A tyrosine set in a loop, next to a proline, is the most distinctive residue at this site on the MmcQ/YjbR family DNA-binding protein from a Candidatus Saccharibacteria bacterium. Charged strand residues and a loop rich in asparagine and lysine also line the site. All structures and effects described here were predicted by a structural model and remain unverified by experiment.

Target sequence: MTQETIETWLASWPNTWLDFPYGKDIAVYKFGDKDTEDGKLFALVERGSVPVRLSLRSDPQLAVLLREKYETILPAKNLNKKYWNTIICSGQLDEEALKDLIRHAYQEVQK

Starting binder, 84 residues: NVTVDELIEAYKQAKEEVDDEEEREEAEELLDFFDSPEGREIIESALKKGPKSVLRLLKTSADAYGADNFYEAASEAYKRIANQ

Each trial altered the binder, using the best design so far as the template.

## Trial 1: position 63

Changing aspartate 63 to methionine was computed to be unfavorable. From the binder's fourth helix, Asp63 had formed a salt bridge with the target's Arg57 and a hydrogen bond to its Leu41 backbone. Methionine retained only the contact with the target's Lys40, suggesting that a nonpolar side chain suited this polar spot poorly.

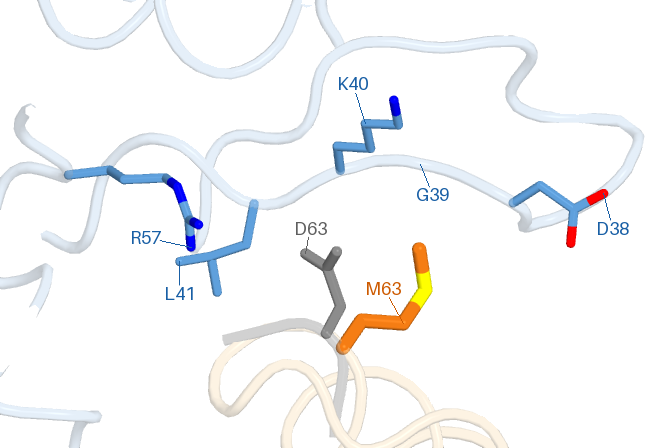
Aspartate 63 to methionine near the target's Lys40, Leu41 and Arg57, with the old side chain gray, the new one orange and target residues blue. Dashes in these pictures mark polar contacts in a single prediction; the text goes by what most predictions agree on, which may be fewer bonds.

## Trial 2: position 64

For alanine 64 to arginine, the predicted effect was strongly negative. Ala64, also in the fourth helix, had rested against the target's Trp84 and hydrogen-bonded to it through the binder backbone. With arginine, the complex could not be modelled reliably, perhaps because the long, charged side chain did not fit.

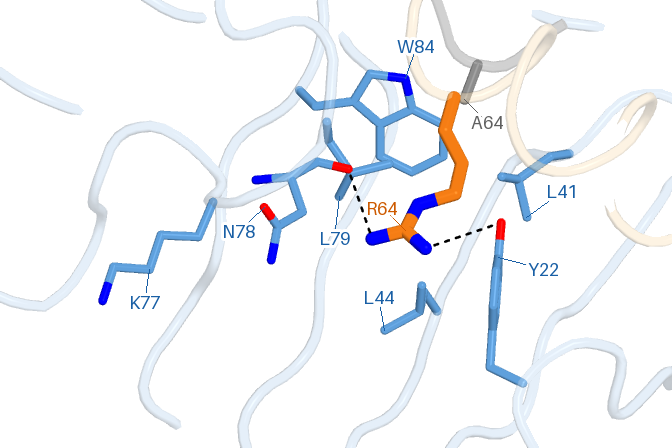
Alanine 64 to arginine, with the target's Leu41, Leu79 and Trp84.

## Trial 3: position 57

Leucine 57 to lysine was computed to be highly unfavorable. The leucine had lain against the target's Tyr22, whereas lysine only grazed the neighboring Pro21. Replacing a hydrophobic partner of the aromatic ring with a charged one probably accounted for the loss.

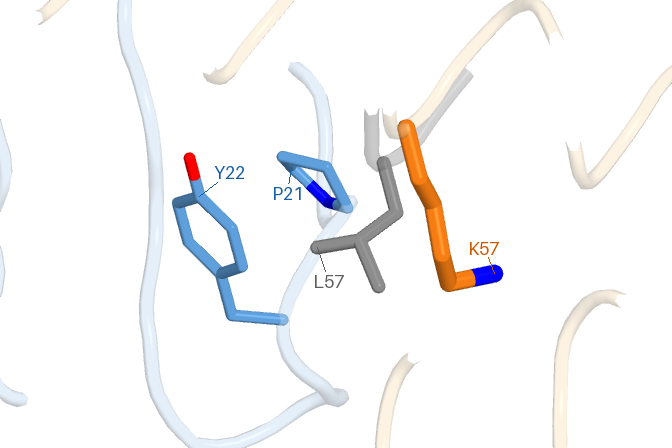
Leucine 57 to lysine beside the target's Pro21 and Tyr22.

## Trial 4: position 59

The change of lysine 59 to arginine was computed to be neutral. Lysine had only brushed the target's acidic loop at Glu37 and Asp38, while arginine formed a salt bridge with Asp38. Such pairs often add little when exposed to water, and the template kept its lysine.

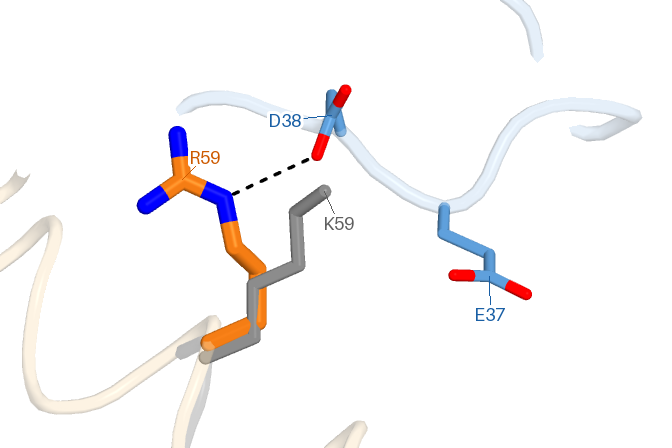
Lysine 59 to arginine, with the target's Glu37 and Asp38.

## Trial 5: position 60

Threonine 60 to glutamate had a negative predicted effect. Thr60 had nestled against the target's Pro21, Tyr22 and Lys30, hydrogen-bonding to the lysine. Glutamate formed a salt bridge with Lys30 and touched Leu41 but left the two rings, and the binder's Asp63 lost its bond to the Leu41 backbone. The new charge pair apparently did not make up for threonine's close fit.

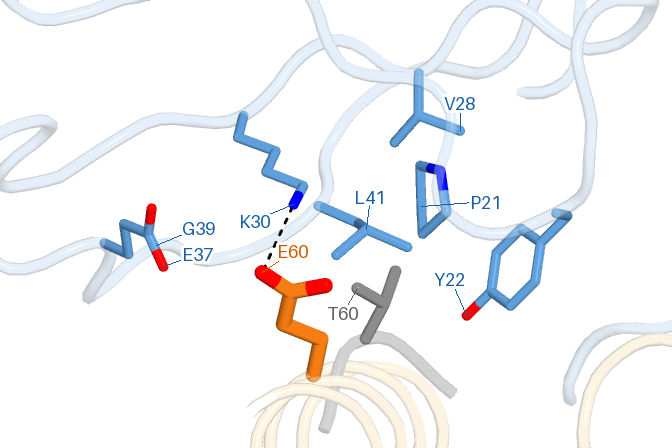
Threonine 60 to glutamate among the target's Pro21, Tyr22, Lys30 and Leu41.

## Trial 6: positions 66 and 81

Together, glycine 66 to aspartate and isoleucine 81 to leucine were computed to be strongly favorable, and this design became the template. Gly66, in the loop after the fourth helix, had made no lasting contact with the target. Aspartate hydrogen-bonded to the target's Asn80, lay against Tyr83 and took over the salt bridge with Arg57 from the binder's Asp63. Position 81, in the fifth helix, had no persistent target contact with either side chain. The contacts pointed to Asp66, but this trial alone could not separate the two changes.

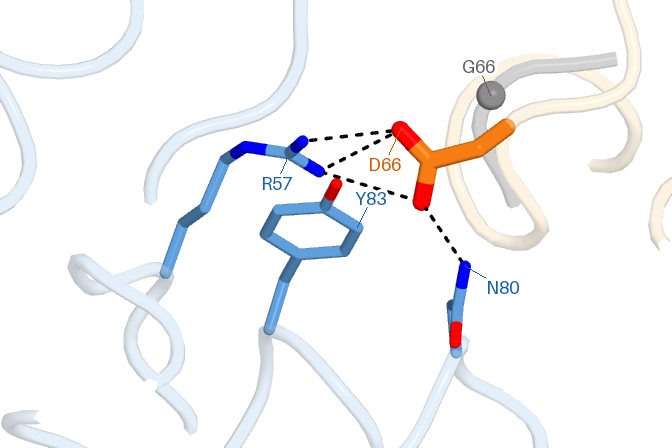
Glycine 66 to aspartate, with the target's Arg57, Asn80 and Tyr83.

## Trial 7: position 65

Tyrosine 65 to isoleucine made no appreciable difference to the prediction, and the template stayed the same. Tyr65, at the end of the fourth helix, had touched the target's Asn78 and Leu79 and hydrogen-bonded to the Asn78 backbone. Isoleucine kept only the Leu79 contact, so the ring and its hydrogen bond seemed dispensable.

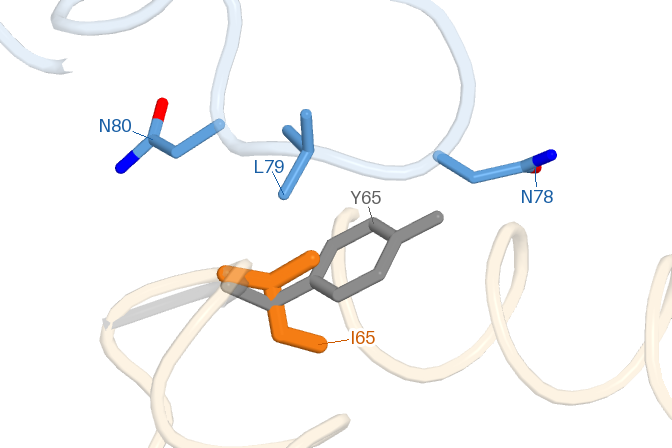
Tyrosine 65 to isoleucine beside the target's Asn78, Leu79 and Asn80.

## Trial 8: positions 42 and 66

The predicted effect of isoleucine 42 to alanine with aspartate 66 to glycine was strongly negative. Ile42, in the third helix, had leaned on the target's Tyr22, which alanine scarcely reached. Glycine gave up the aspartate's contacts with the target's Arg57, Asn80 and Tyr83. Either loss could have contributed.

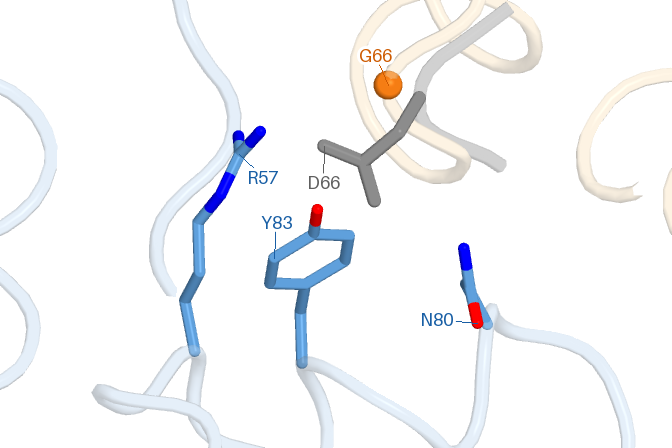
Aspartate 66 to glycine, with the target's Arg57, Asn80 and Tyr83.

## Trial 9: position 66

Aspartate 66 to glycine alone was computed to be highly unfavorable. The same contacts at position 66 disappeared, and although the binder's Asp63 regained its salt bridge with the target's Arg57, this did not compensate. Because Leu81 was still present, the result tied the gain in trial 6 mainly to Asp66. It left the cost of shortening Ile42 unresolved.

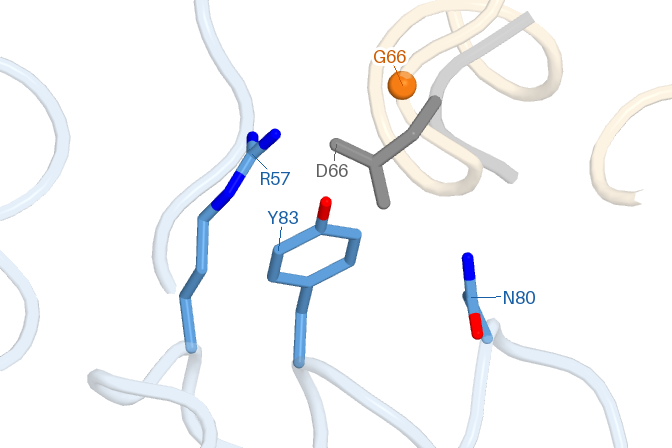
The single change of aspartate 66 to glycine near the target's Arg57, Asn80 and Tyr83.

## Trial 10: position 22

The predicted effect of glutamate 22 to isoleucine was negligible, and the change was not kept. The glutamate, in the binder's second helix, had formed a salt bridge with the target's Lys82, while isoleucine made no lasting contact. That charge pair evidently contributed little.

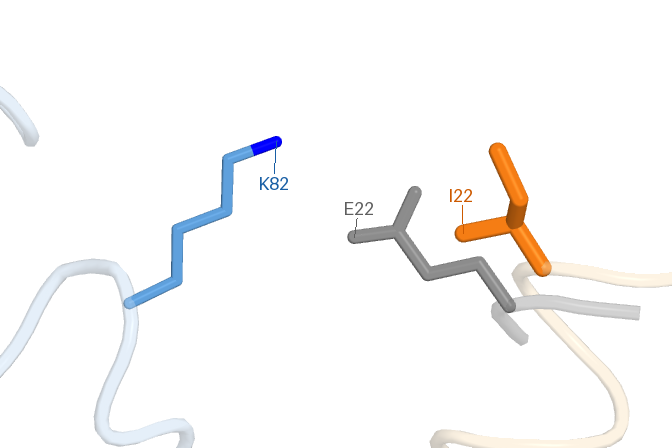
Glutamate 22 to isoleucine, with the target's Lys82.

## Trial 11: position 26

Glutamate 26 to glutamine was computed to be favorable and was carried into the template. Both side chains reached from the second helix to the target's Asn80, so the contacts did not explain the gain. A neutral amide may be easier than a charge to shield from water beside asparagine.

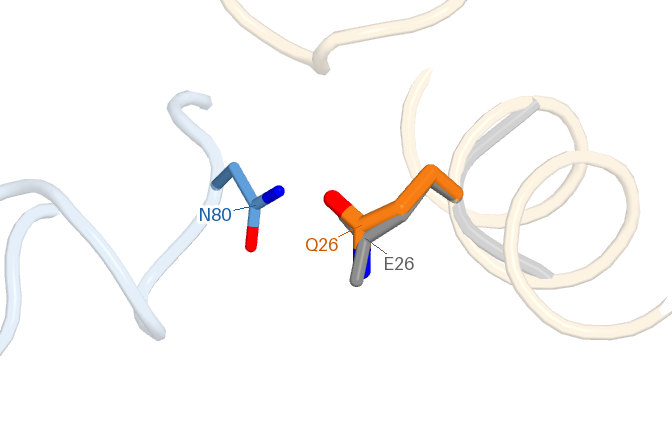
Glutamate 26 to glutamine beside the target's Asn80.

## Trial 12: position 66

With aspartate 66 to histidine, the predicted effect was negative. Histidine touched the target's Arg57 and Tyr83 but formed neither the salt bridge with Arg57 nor the hydrogen bond to Asn80. The binder's Gln26 also lost contact with Asn80. Simply filling the space seemed a poor substitute for a small side chain able to bond to that asparagine.

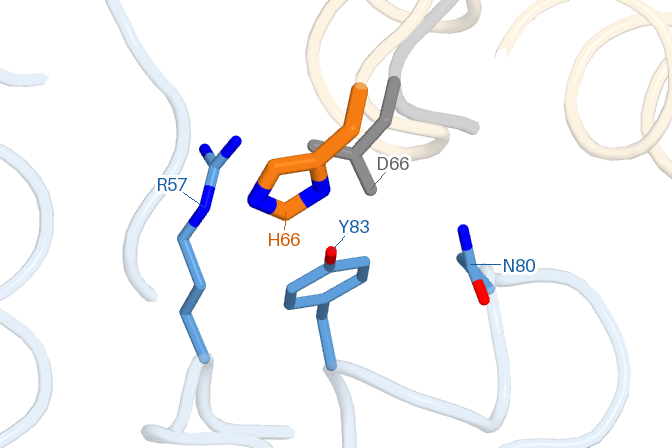
Aspartate 66 to histidine, with the target's Arg57, Asn80 and Tyr83.

## Trial 13: positions 60 and 64

Combining threonine 60 to phenylalanine with alanine 64 to isoleucine was computed to be very unfavorable. Phenylalanine stayed against the target's Pro21 and Tyr22 and reached Val28 and Leu41, but lost the hydrogen bond to Lys30. Isoleucine kept alanine's contacts in this template, with the target's Leu79 and the Asn80 backbone, and added Leu41. The binder's Asp63 no longer bonded to the Leu41 backbone. The added bulk may have crowded the interface, though neither change could be blamed separately.

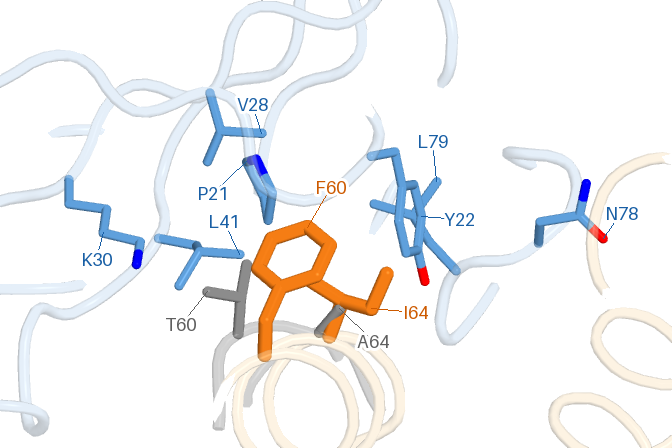
Threonine 60 to phenylalanine and alanine 64 to isoleucine, with the target's Pro21, Tyr22, Val28, Lys30, Leu41 and Leu79.

## Trial 14: position 65

Tyrosine 65 to glutamine was computed to be neither favorable nor unfavorable, so tyrosine remained. Glutamine preserved the hydrogen bond to the target's Asn78 backbone and the contact with Leu79. As with isoleucine, reaching Leu79 without an aromatic ring appeared sufficient.

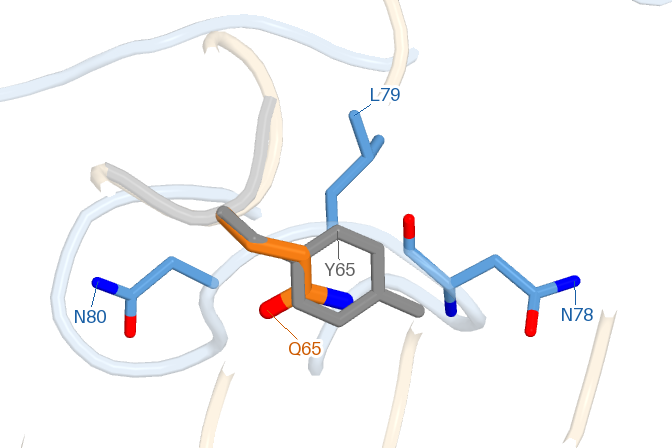
Tyrosine 65 to glutamine beside the target's Asn78, Leu79 and Asn80.

## Trial 15: positions 56 and 66

Arginine 56 to isoleucine with aspartate 66 to serine had essentially no predicted effect, and neither was retained. In the fourth helix, position 56 exchanged a salt bridge with the target's Asp19 for a touch on Glu37. Serine lost the target's Arg57 and Tyr83 but kept the hydrogen bond to Asn80, and the binder's Gln26 gained one to the same residue. Bonding to Asn80 may therefore have mattered more than charge at position 66, although the two changes could have offset each other.

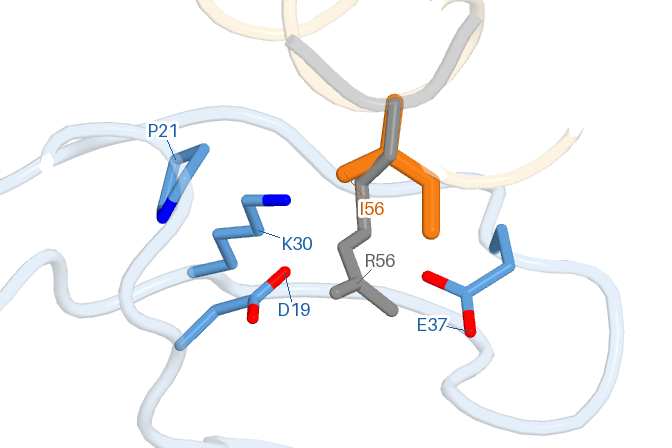
Arginine 56 to isoleucine, with the target's Asp19, Pro21, Lys30 and Glu37.

## Trial 16: positions 57 and 65

Leucine 57 to serine, paired with tyrosine 65 to asparagine, was computed to be unfavorable. Serine still touched the target's Pro21 but no longer Tyr22. Asparagine, like glutamine before it, bonded to the target's Asn78 backbone and met Leu79. Earlier trials made the loss of leucine the likelier cause, but this pair did not isolate it.

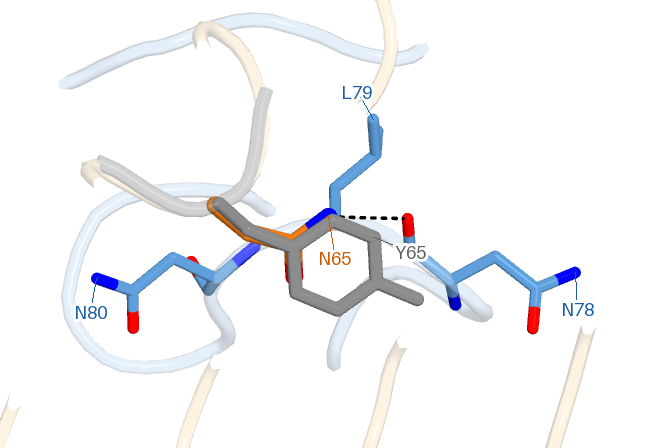
Tyrosine 65 to asparagine beside the target's Asn78, Leu79 and Asn80.

## Trial 17: position 33

For phenylalanine 33 to methionine, the predicted effect was neutral, leaving the template unchanged. Both residues lay against the target's Asn78 from the second helix, suggesting that a flexible nonpolar side chain could stand in for the ring.

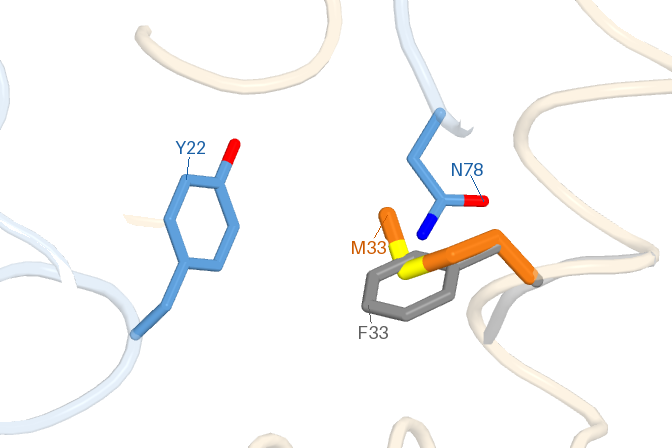
Phenylalanine 33 to methionine, with the target's Tyr22 and Asn78.

## Trial 18: position 64

Alanine 64 to proline had a strongly negative predicted effect. Proline kept alanine's contacts with the target's Leu79 and Asn80 and added Leu41 and Trp84. However, the binder's Thr60 lost contact with the target's Tyr22, and its Arg56 came near the like-charged Lys30 of the target. Proline lacks the amide hydrogen that a helix uses for bonding, so it may have distorted this closely fitted segment.

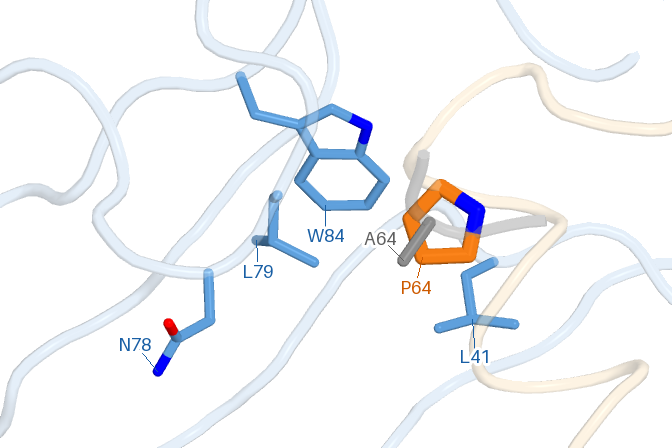
Alanine 64 to proline among the target's Leu41, Asn78, Leu79 and Trp84.

## The final design

The best design came from trial 11 and carried glutamate 26 to glutamine, glycine 66 to aspartate and isoleucine 81 to leucine. It was computed to be far more favorable than the start, with a confidently modelled interface.

Final binder: NVTVDELIEAYKQAKEEVDDEEEREQAEELLDFFDSPEGREIIESALKKGPKSVLRLLKTSADAYDADNFYEAASEAYKRLANQ

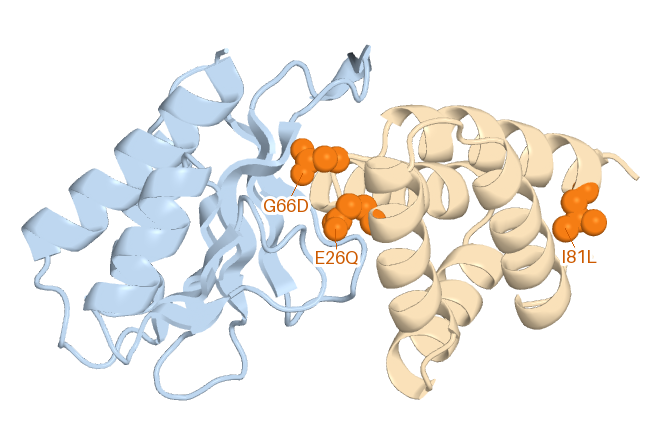
The whole final complex, with the target pale blue, the binder pale orange and side chains that differ from the start as orange spheres.

## What the predictions favored

The binder's fourth helix and the following loop carried most of the interface. The predictions favored hydrophobic Leu57 against the target's Pro21 and Tyr22, compact Thr60 bonding to the target's Lys30, Asp63 bonding to its Leu41 backbone, and a small alanine at position 64. At position 66, they favored a short hydrogen-bonding side chain facing the target's Asn80, with aspartate best supported and serine tolerated alongside another change. Glutamine was preferred to glutamate at position 26, beside the same asparagine.

Binder positions 22, 33, 59 and 65 tolerated the single changes tried, and adding or removing a salt bridge at 59 or 22 mattered little. The predictions argued against lysine at 57, glutamate at 60, methionine at 63, arginine or proline at 64, added bulk at 60 and 64 together, and glycine or histidine at 66.